# Designing a minibinder against a phage XkdN-like protein

The target is a phage XkdN-like protein from Clostridia.

Target sequence: MAKIIDITDKLNFEQKPQIKIKDTVLTVNDEAVALLEILPKLNGNVTPETISDMCNILFDESEMQKLKKLKLNFEDFTTLVQSAVELVAGGEEPGETATLATT

Starting binder: SSEEEADERLARRLLPQFRRLRRIAERLPEDSSKEIRQRLRNAETIFRIYLKLKKRGAPEAAREGLRIFERVLDEIEEELQ

All structures and binding outcomes here are predicted, not measured.

## Step 1

Q: Binder Arg22 hydrogen-bonds to the backbone of target Leu100 and Ala101, and binder Glu44 rests against that leucine. What does R22F+E44I do?

A: The variant is expected to be a weaker binder, so the start remains the incumbent, the best design so far. Phe22 touches target Ala101, and Ile44 meets target Thr97 and Leu100. Losing the hydrogen bonds of binder Arg22 and Arg19 may outweigh this packing.

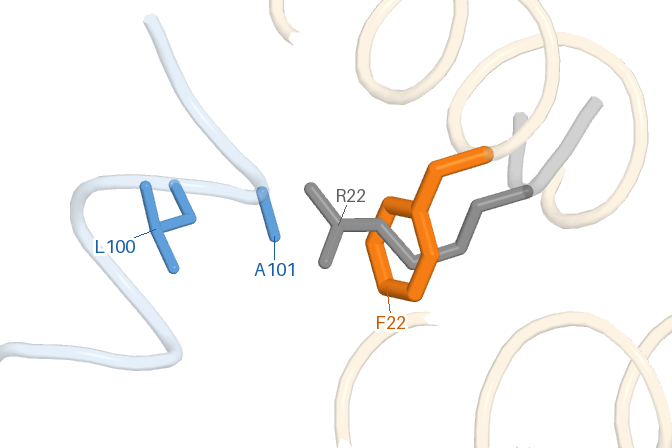
R22F beside target Leu100 and Ala101, with the old side chain gray, the new one orange and target residues blue. The close-ups each come from a single predicted structure, whose polar contacts are dashed; the text follows the consensus of the predictions, so the two can differ.

## Step 2

Q: Binder Asn42 grazes target Leu42, Gly44 and Val46, while binder Thr45 leans on target Leu42. How does N42I+T45I fare?

A: A weaker binder is expected, and the incumbent stays. Ile42 only grazes target Leu42, and Ile45 meets target Glu86. Binder Glu44 nears target Glu93, so repulsion may contribute, alongside contacts lost by binder Phe18 and Arg19.

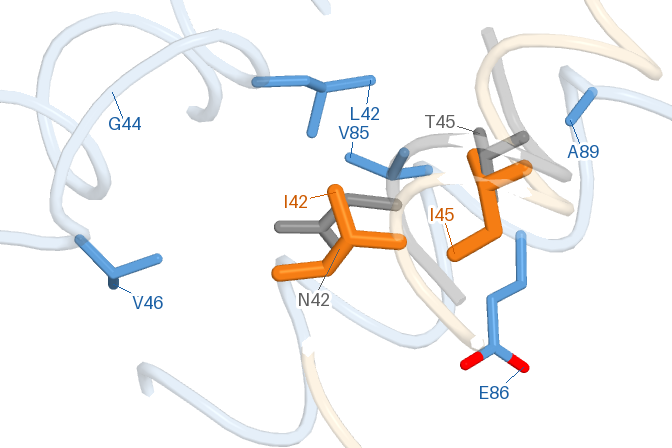
N42I+T45I near target Leu42, Val46 and Glu86.

## Step 3

Q: Binder Leu51 just reaches target Glu96. What follows from L51R?

A: This design is expected to be a stronger binder and becomes the incumbent. Arg51 only brushes target Glu92, while binder Leu15 gains contact with target Leu100. A positive charge probably suits this acidic loop.

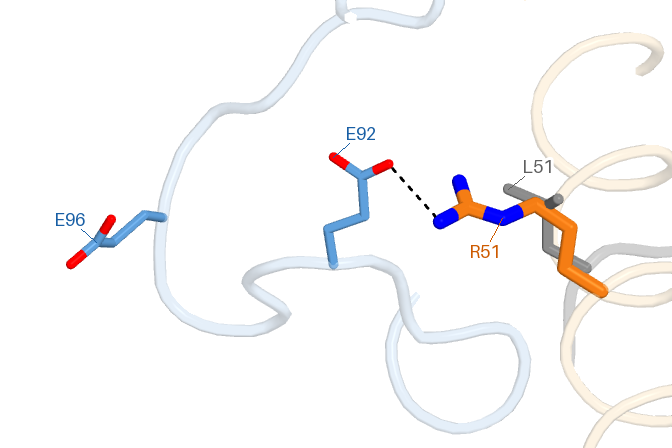
L51R near target Glu92 and Glu96.

## Step 4

Q: Binder Glu44 contacts target Leu100, and binder Ile68 contacts target Leu39 and Asn43. What about E44S+I68T?

A: The pair is expected to give a stronger binder and is kept. The pose shifts: binder Leu15, Phe18, Ser44 and Phe47 gather around target Pro94, both phenylalanines leaving target Leu100. Binder Thr68 keeps only faint contacts. Removing a negative charge near the acidic loop may help, though neither change is tested alone.

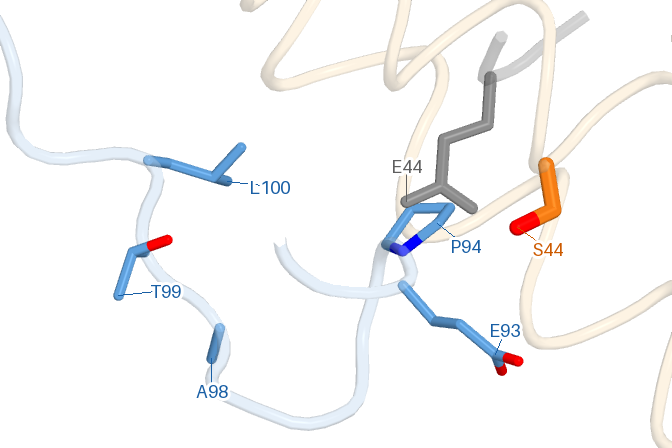
E44S with target Glu93, Pro94 and Leu100.

## Step 5

Q: Binder Glu64, in helix 3, lies against target Leu36. Does E64K matter?

A: Expected binding is about the same, so the incumbent stays. Lys64 still touches that leucine, suggesting the contact tolerates either charge.

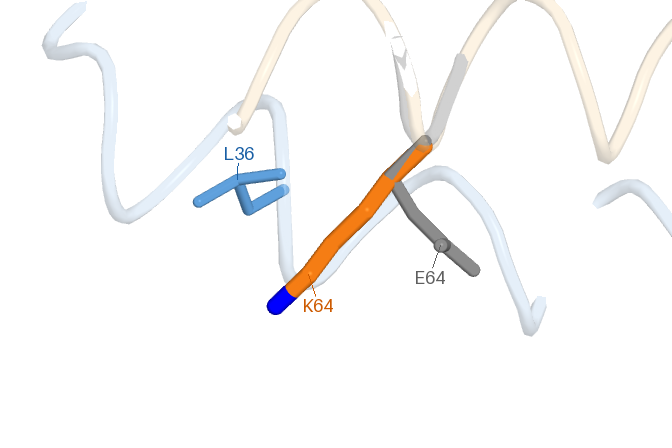
E64K beside target Leu36, with the old binder overlaid on the new pose.

## Step 6

Q: Binder Lys52 lies along target Leu35 and Val88, hydrogen-bonding to the latter's backbone. What does K52I bring?

A: It is expected to make a much weaker binder and is dropped. Ile52 touches target Leu35 and Ala89, but its side chain cannot donate a hydrogen bond, a likely cost. Binder Asn42 also loses its bonds to the target backbone.

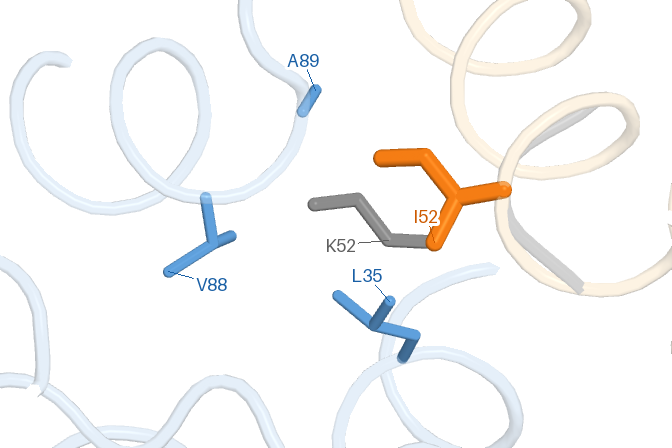
K52I near target Leu35, Val88 and Ala89, with the old binder overlaid on the new pose.

## Step 7

Q: Binder Glu8 has no lasting target contact, and binder Arg22 now only skims target Glu93 and Pro94. How does E8S+R22Y compare?

A: A comparable binder is expected, and neither change is kept. Neither new residue steadily touches the target, which probably explains the tolerance.

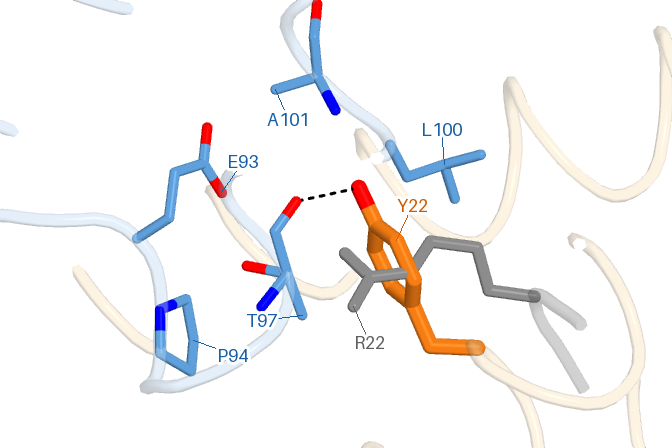
R22Y with target Glu93, Pro94 and Leu100.

## Step 8

Q: Binder Arg48 forms a salt bridge with target Glu86, touches target Ala89 and Glu92, and hydrogen-bonds to the target's Gly90 backbone. Binder Gly65 grazes target Leu39. What happens with R48A+G65S?

A: The result is expected to be a far weaker binder and is set aside. Ala48 retains only target Ala89, Ser65 meets target Leu39, and binder Thr45 loses its hydrogen bond to target Glu86. Dismantling the arginine's polar network is a plausible cause, although the changes come together.

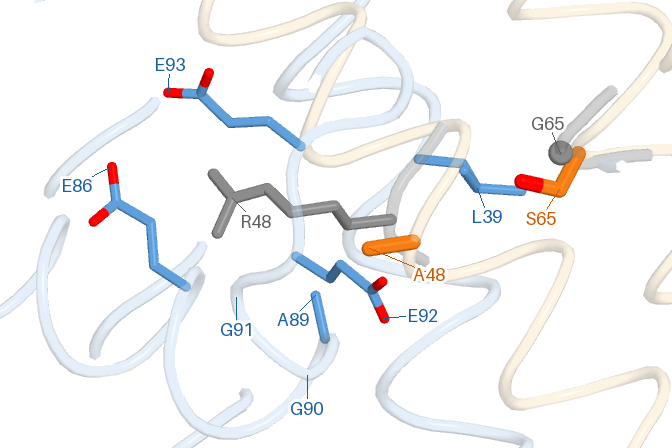
R48A+G65S with target Leu39, Glu86, Ala89 and Gly90.

## Step 9

Q: Binder Phe47 sits against target Pro94. What is the effect of F47L?

A: The expectation is a weaker binder, so Phe47 stays. Leu47 still reaches the proline, but binder Leu15 no longer does. An aromatic face probably cradles the proline ring better.

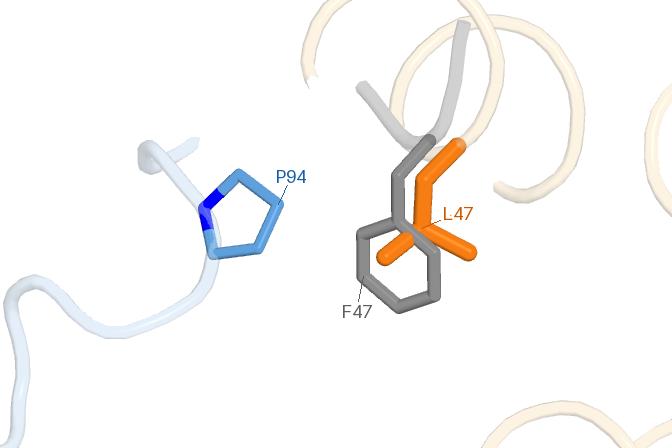
F47L beside target Pro94.

## Step 10

Q: Binder Arg12, in helix 1, makes no consistent target contact. What does R12Y do?

A: Predicted binding holds level, and the incumbent remains. Tyr12 reaches target Leu100, but this added contact apparently offers little.

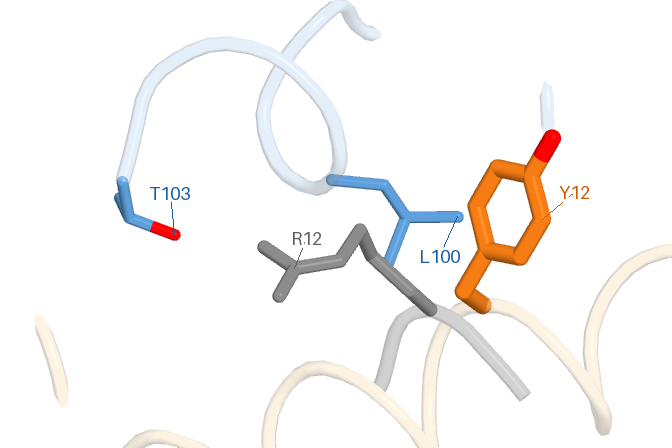
R12Y near target Leu100 and Thr103.

## Step 11

Q: In helix 2, binder Ile46 contacts target Leu39 and Leu42, and binder Ile49 contacts target Leu39 and Ala89. How does I46F+I49V fare?

A: A much weaker binder is expected, and both isoleucines stay. The variant cannot be placed reliably on the target, so its contacts are unknown. Enlarging one side chain while shortening the other may spoil a close hydrophobic fit.

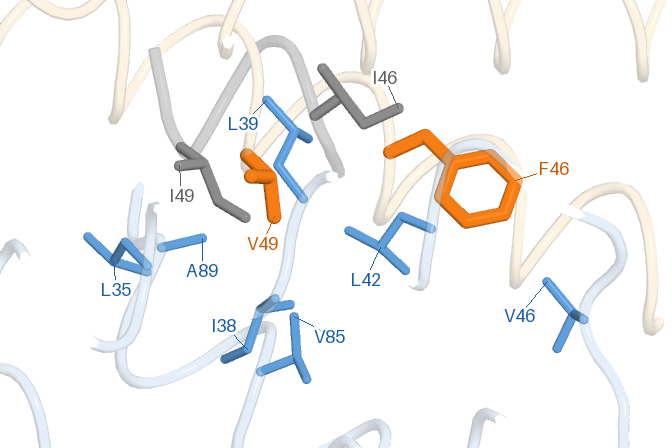
I46F+I49V with target Leu39, Leu42 and Ala89.

## Step 12

Q: Binder Arg19 rests on target Gly95. What comes of R19Y?

A: It is expected to bind about as well and is not kept. Tyr19 touches target Pro94 and hydrogen-bonds to its backbone, while binder Ser44 loses contact with that proline, perhaps an even trade.

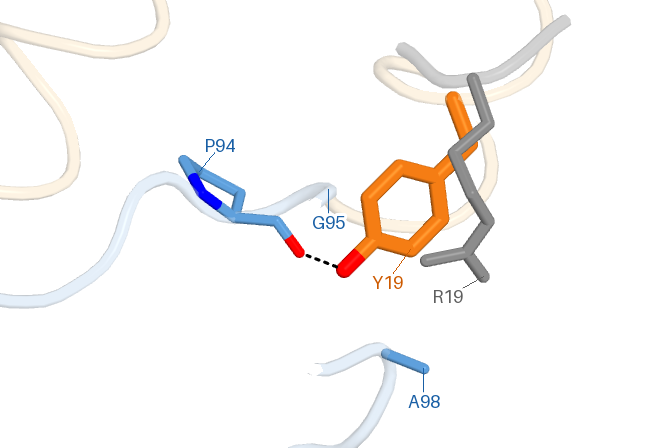
R19Y near target Pro94 and Gly95.

## Step 13

Q: Binder Arg22 lightly contacts target Glu93 and Pro94. What about R22K?

A: No real difference in binding is expected, and Arg22 stays. Lys22 has no stable target contact, again suggesting the position is peripheral in this pose.

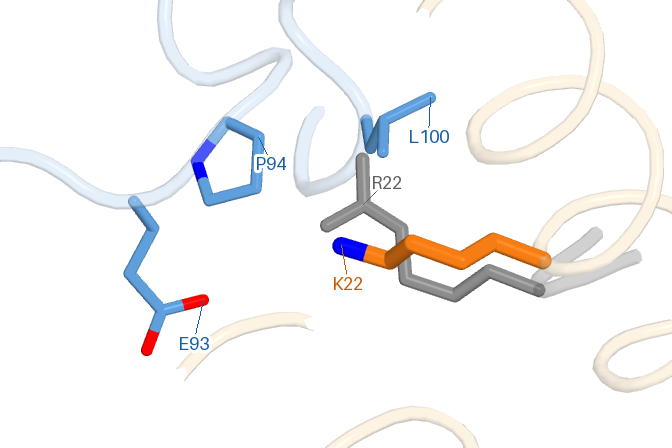
R22K with target Glu93, Pro94 and Leu100.

## Step 14

Q: Binder Lys52 touches target Leu35 and Val88 and bonds to the latter's backbone, while binder Val72 meets target Asn43. What does K52L+V72H do?

A: This pair is expected to yield a far weaker binder and is discarded. His72 adds a hydrogen bond to the target's Leu42 backbone, but binder Leu52 keeps only target Leu35. Binder Thr45 and Arg48 lose their bonds to target Glu86. As with K52I, the missing lysine is the likely problem.

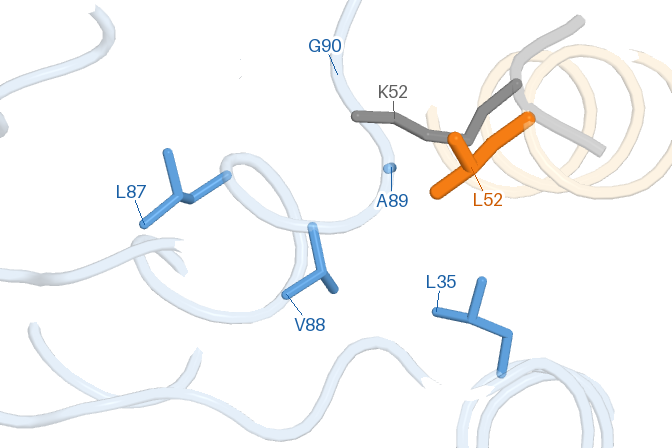
K52L near target Leu35 and Val88.

## Step 15

Q: Binder Ile49 sits against target Leu39 and Ala89, whereas binder Lys54 has no regular target partner. How does I49L+K54L compare?

A: It is expected to be a much weaker binder, so the incumbent holds. Leu49 adds target Leu35, and binder Leu54 remains unengaged. Binder Thr45 and Arg48 again lose their bonds to target Glu86. The altered branching at position 49 may disturb how helix 2 sits, though that change is not isolated.

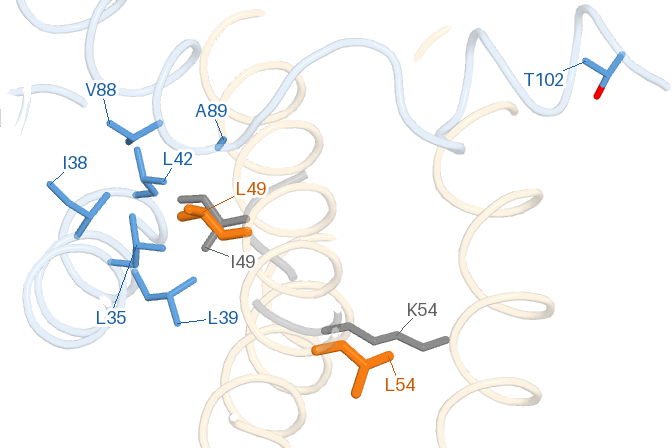
I49L+K54L with target Leu35, Leu39 and Ala89.

## Step 16

Q: Binder Arg48 pairs with target Glu86, bonds to the target's Gly90 backbone and touches target Ala89 and Glu92. What follows from R48M?

A: A weaker binder is expected, so Arg48 stays. Met48 lies along target Ala89, Gly90, Glu92 and Glu93, but the arginine's polar bonds vanish, as does binder Thr45's bond to target Glu86. Packing alone seems insufficient here.

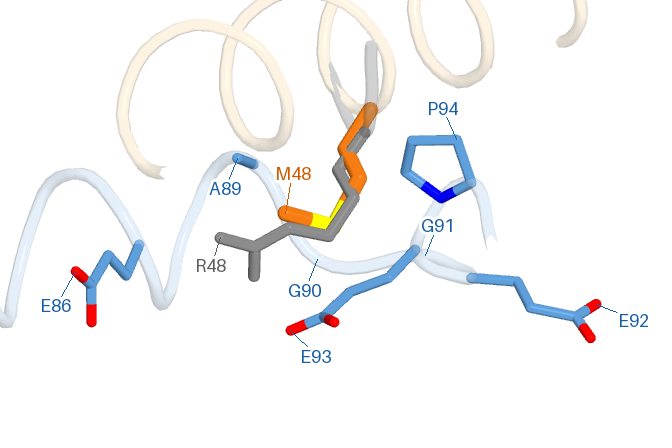
R48M near target Glu86, Ala89, Gly90 and Glu92.

## Step 17

Q: Binder Phe18 contacts target Pro94, and binder Glu64 contacts target Leu36. What happens with F18W+E64V?

A: The design is expected to be a stronger binder and becomes the incumbent. Trp18 stays on the proline, and Val64 touches target Leu39 as well as Leu36, although binder Asn42 loses its bonds to the target backbone. The broader ring, the nonpolar valine or both may improve packing.

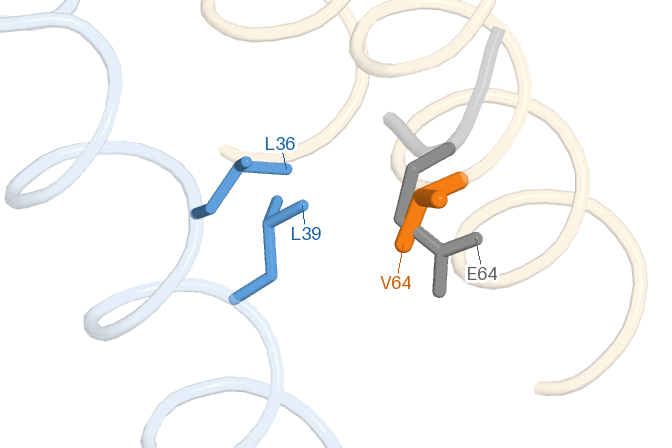
E64V beside target Leu36 and Leu39.

## Step 18

Q: Binder Gly65 and Arg71 brush target Leu39 and Asn43, respectively. What does G65A+R71Q bring?

A: A similar binder is expected, and the pair is not kept. Ala65 settles against target Leu39, while binder Thr68 contacts target Asn43 and binder Gln71 only grazes it. The contacts do not explain why the extra packing brings no gain.

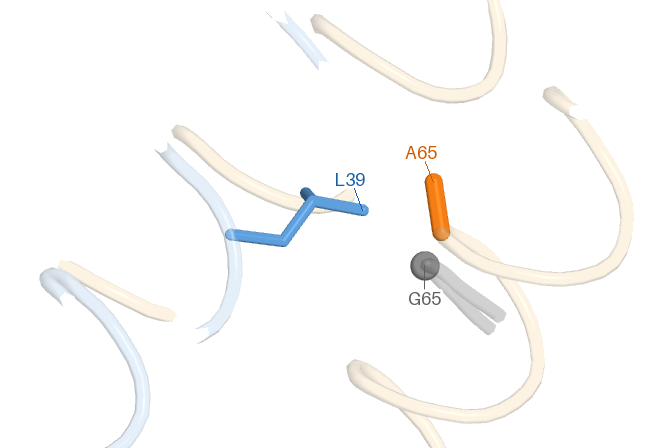
G65A beside target Leu39.

## Step 19

Q: Binder Arg67, in helix 3, has no persistent target contact. What is the effect of R67Q?

A: Expected binding is essentially unchanged, and the incumbent stands. Gln67 is likewise unengaged. Binder Ser44 loses a hydrogen bond to target Glu93, apparently at little cost.

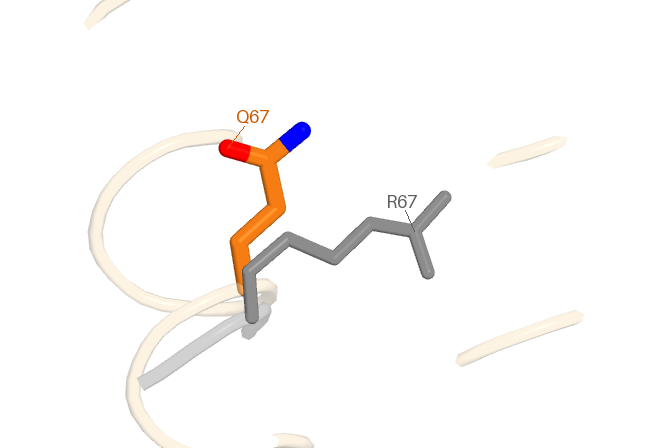
R67Q, with no target residue near enough to draw.

## What this target wants

The best design comes from step 17 and carries F18W+E44S+L51R+E64V+I68T. It is expected to be a much stronger binder than the start, with a confidently predicted interface.

Final binder: SSEEEADERLARRLLPQWRRLRRIAERLPEDSSKEIRQRLRNASTIFRIYRKLKKRGAPEAARVGLRTFERVLDEIEEELQ

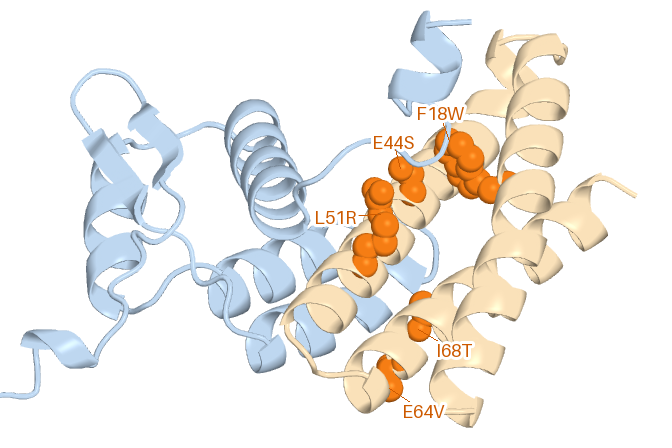
The final complex, with the target pale blue, the binder pale orange and changed side chains as orange spheres.

The predictions favor an interface centered on binder helix 2. Binder Ile46, Ile49 and Leu53, helped by Val64, cover the target's hydrophobic patch of Leu35, Leu36, Leu39 and Leu42. Shape appears to matter, since both steps that replace these isoleucines sharply weaken predicted binding.

They also favor positive, hydrogen-bonding side chains: binder Arg48 for target Glu86 and Glu93, binder Arg51 and Lys52 for the backbones of target Glu92 and Val88, and binder Arg56 for target Asp30. Binder Thr45 adds a hydroxyl for target Glu86. Around target Pro94, they favor aromatic rings at binder positions 18 and 47, and probably a small polar residue at 44.

In the binder, the predictions argue against nonpolar replacements at 48 or 52, losing the ring at 47, and gaining contacts at the expense of the bonds to target Glu86.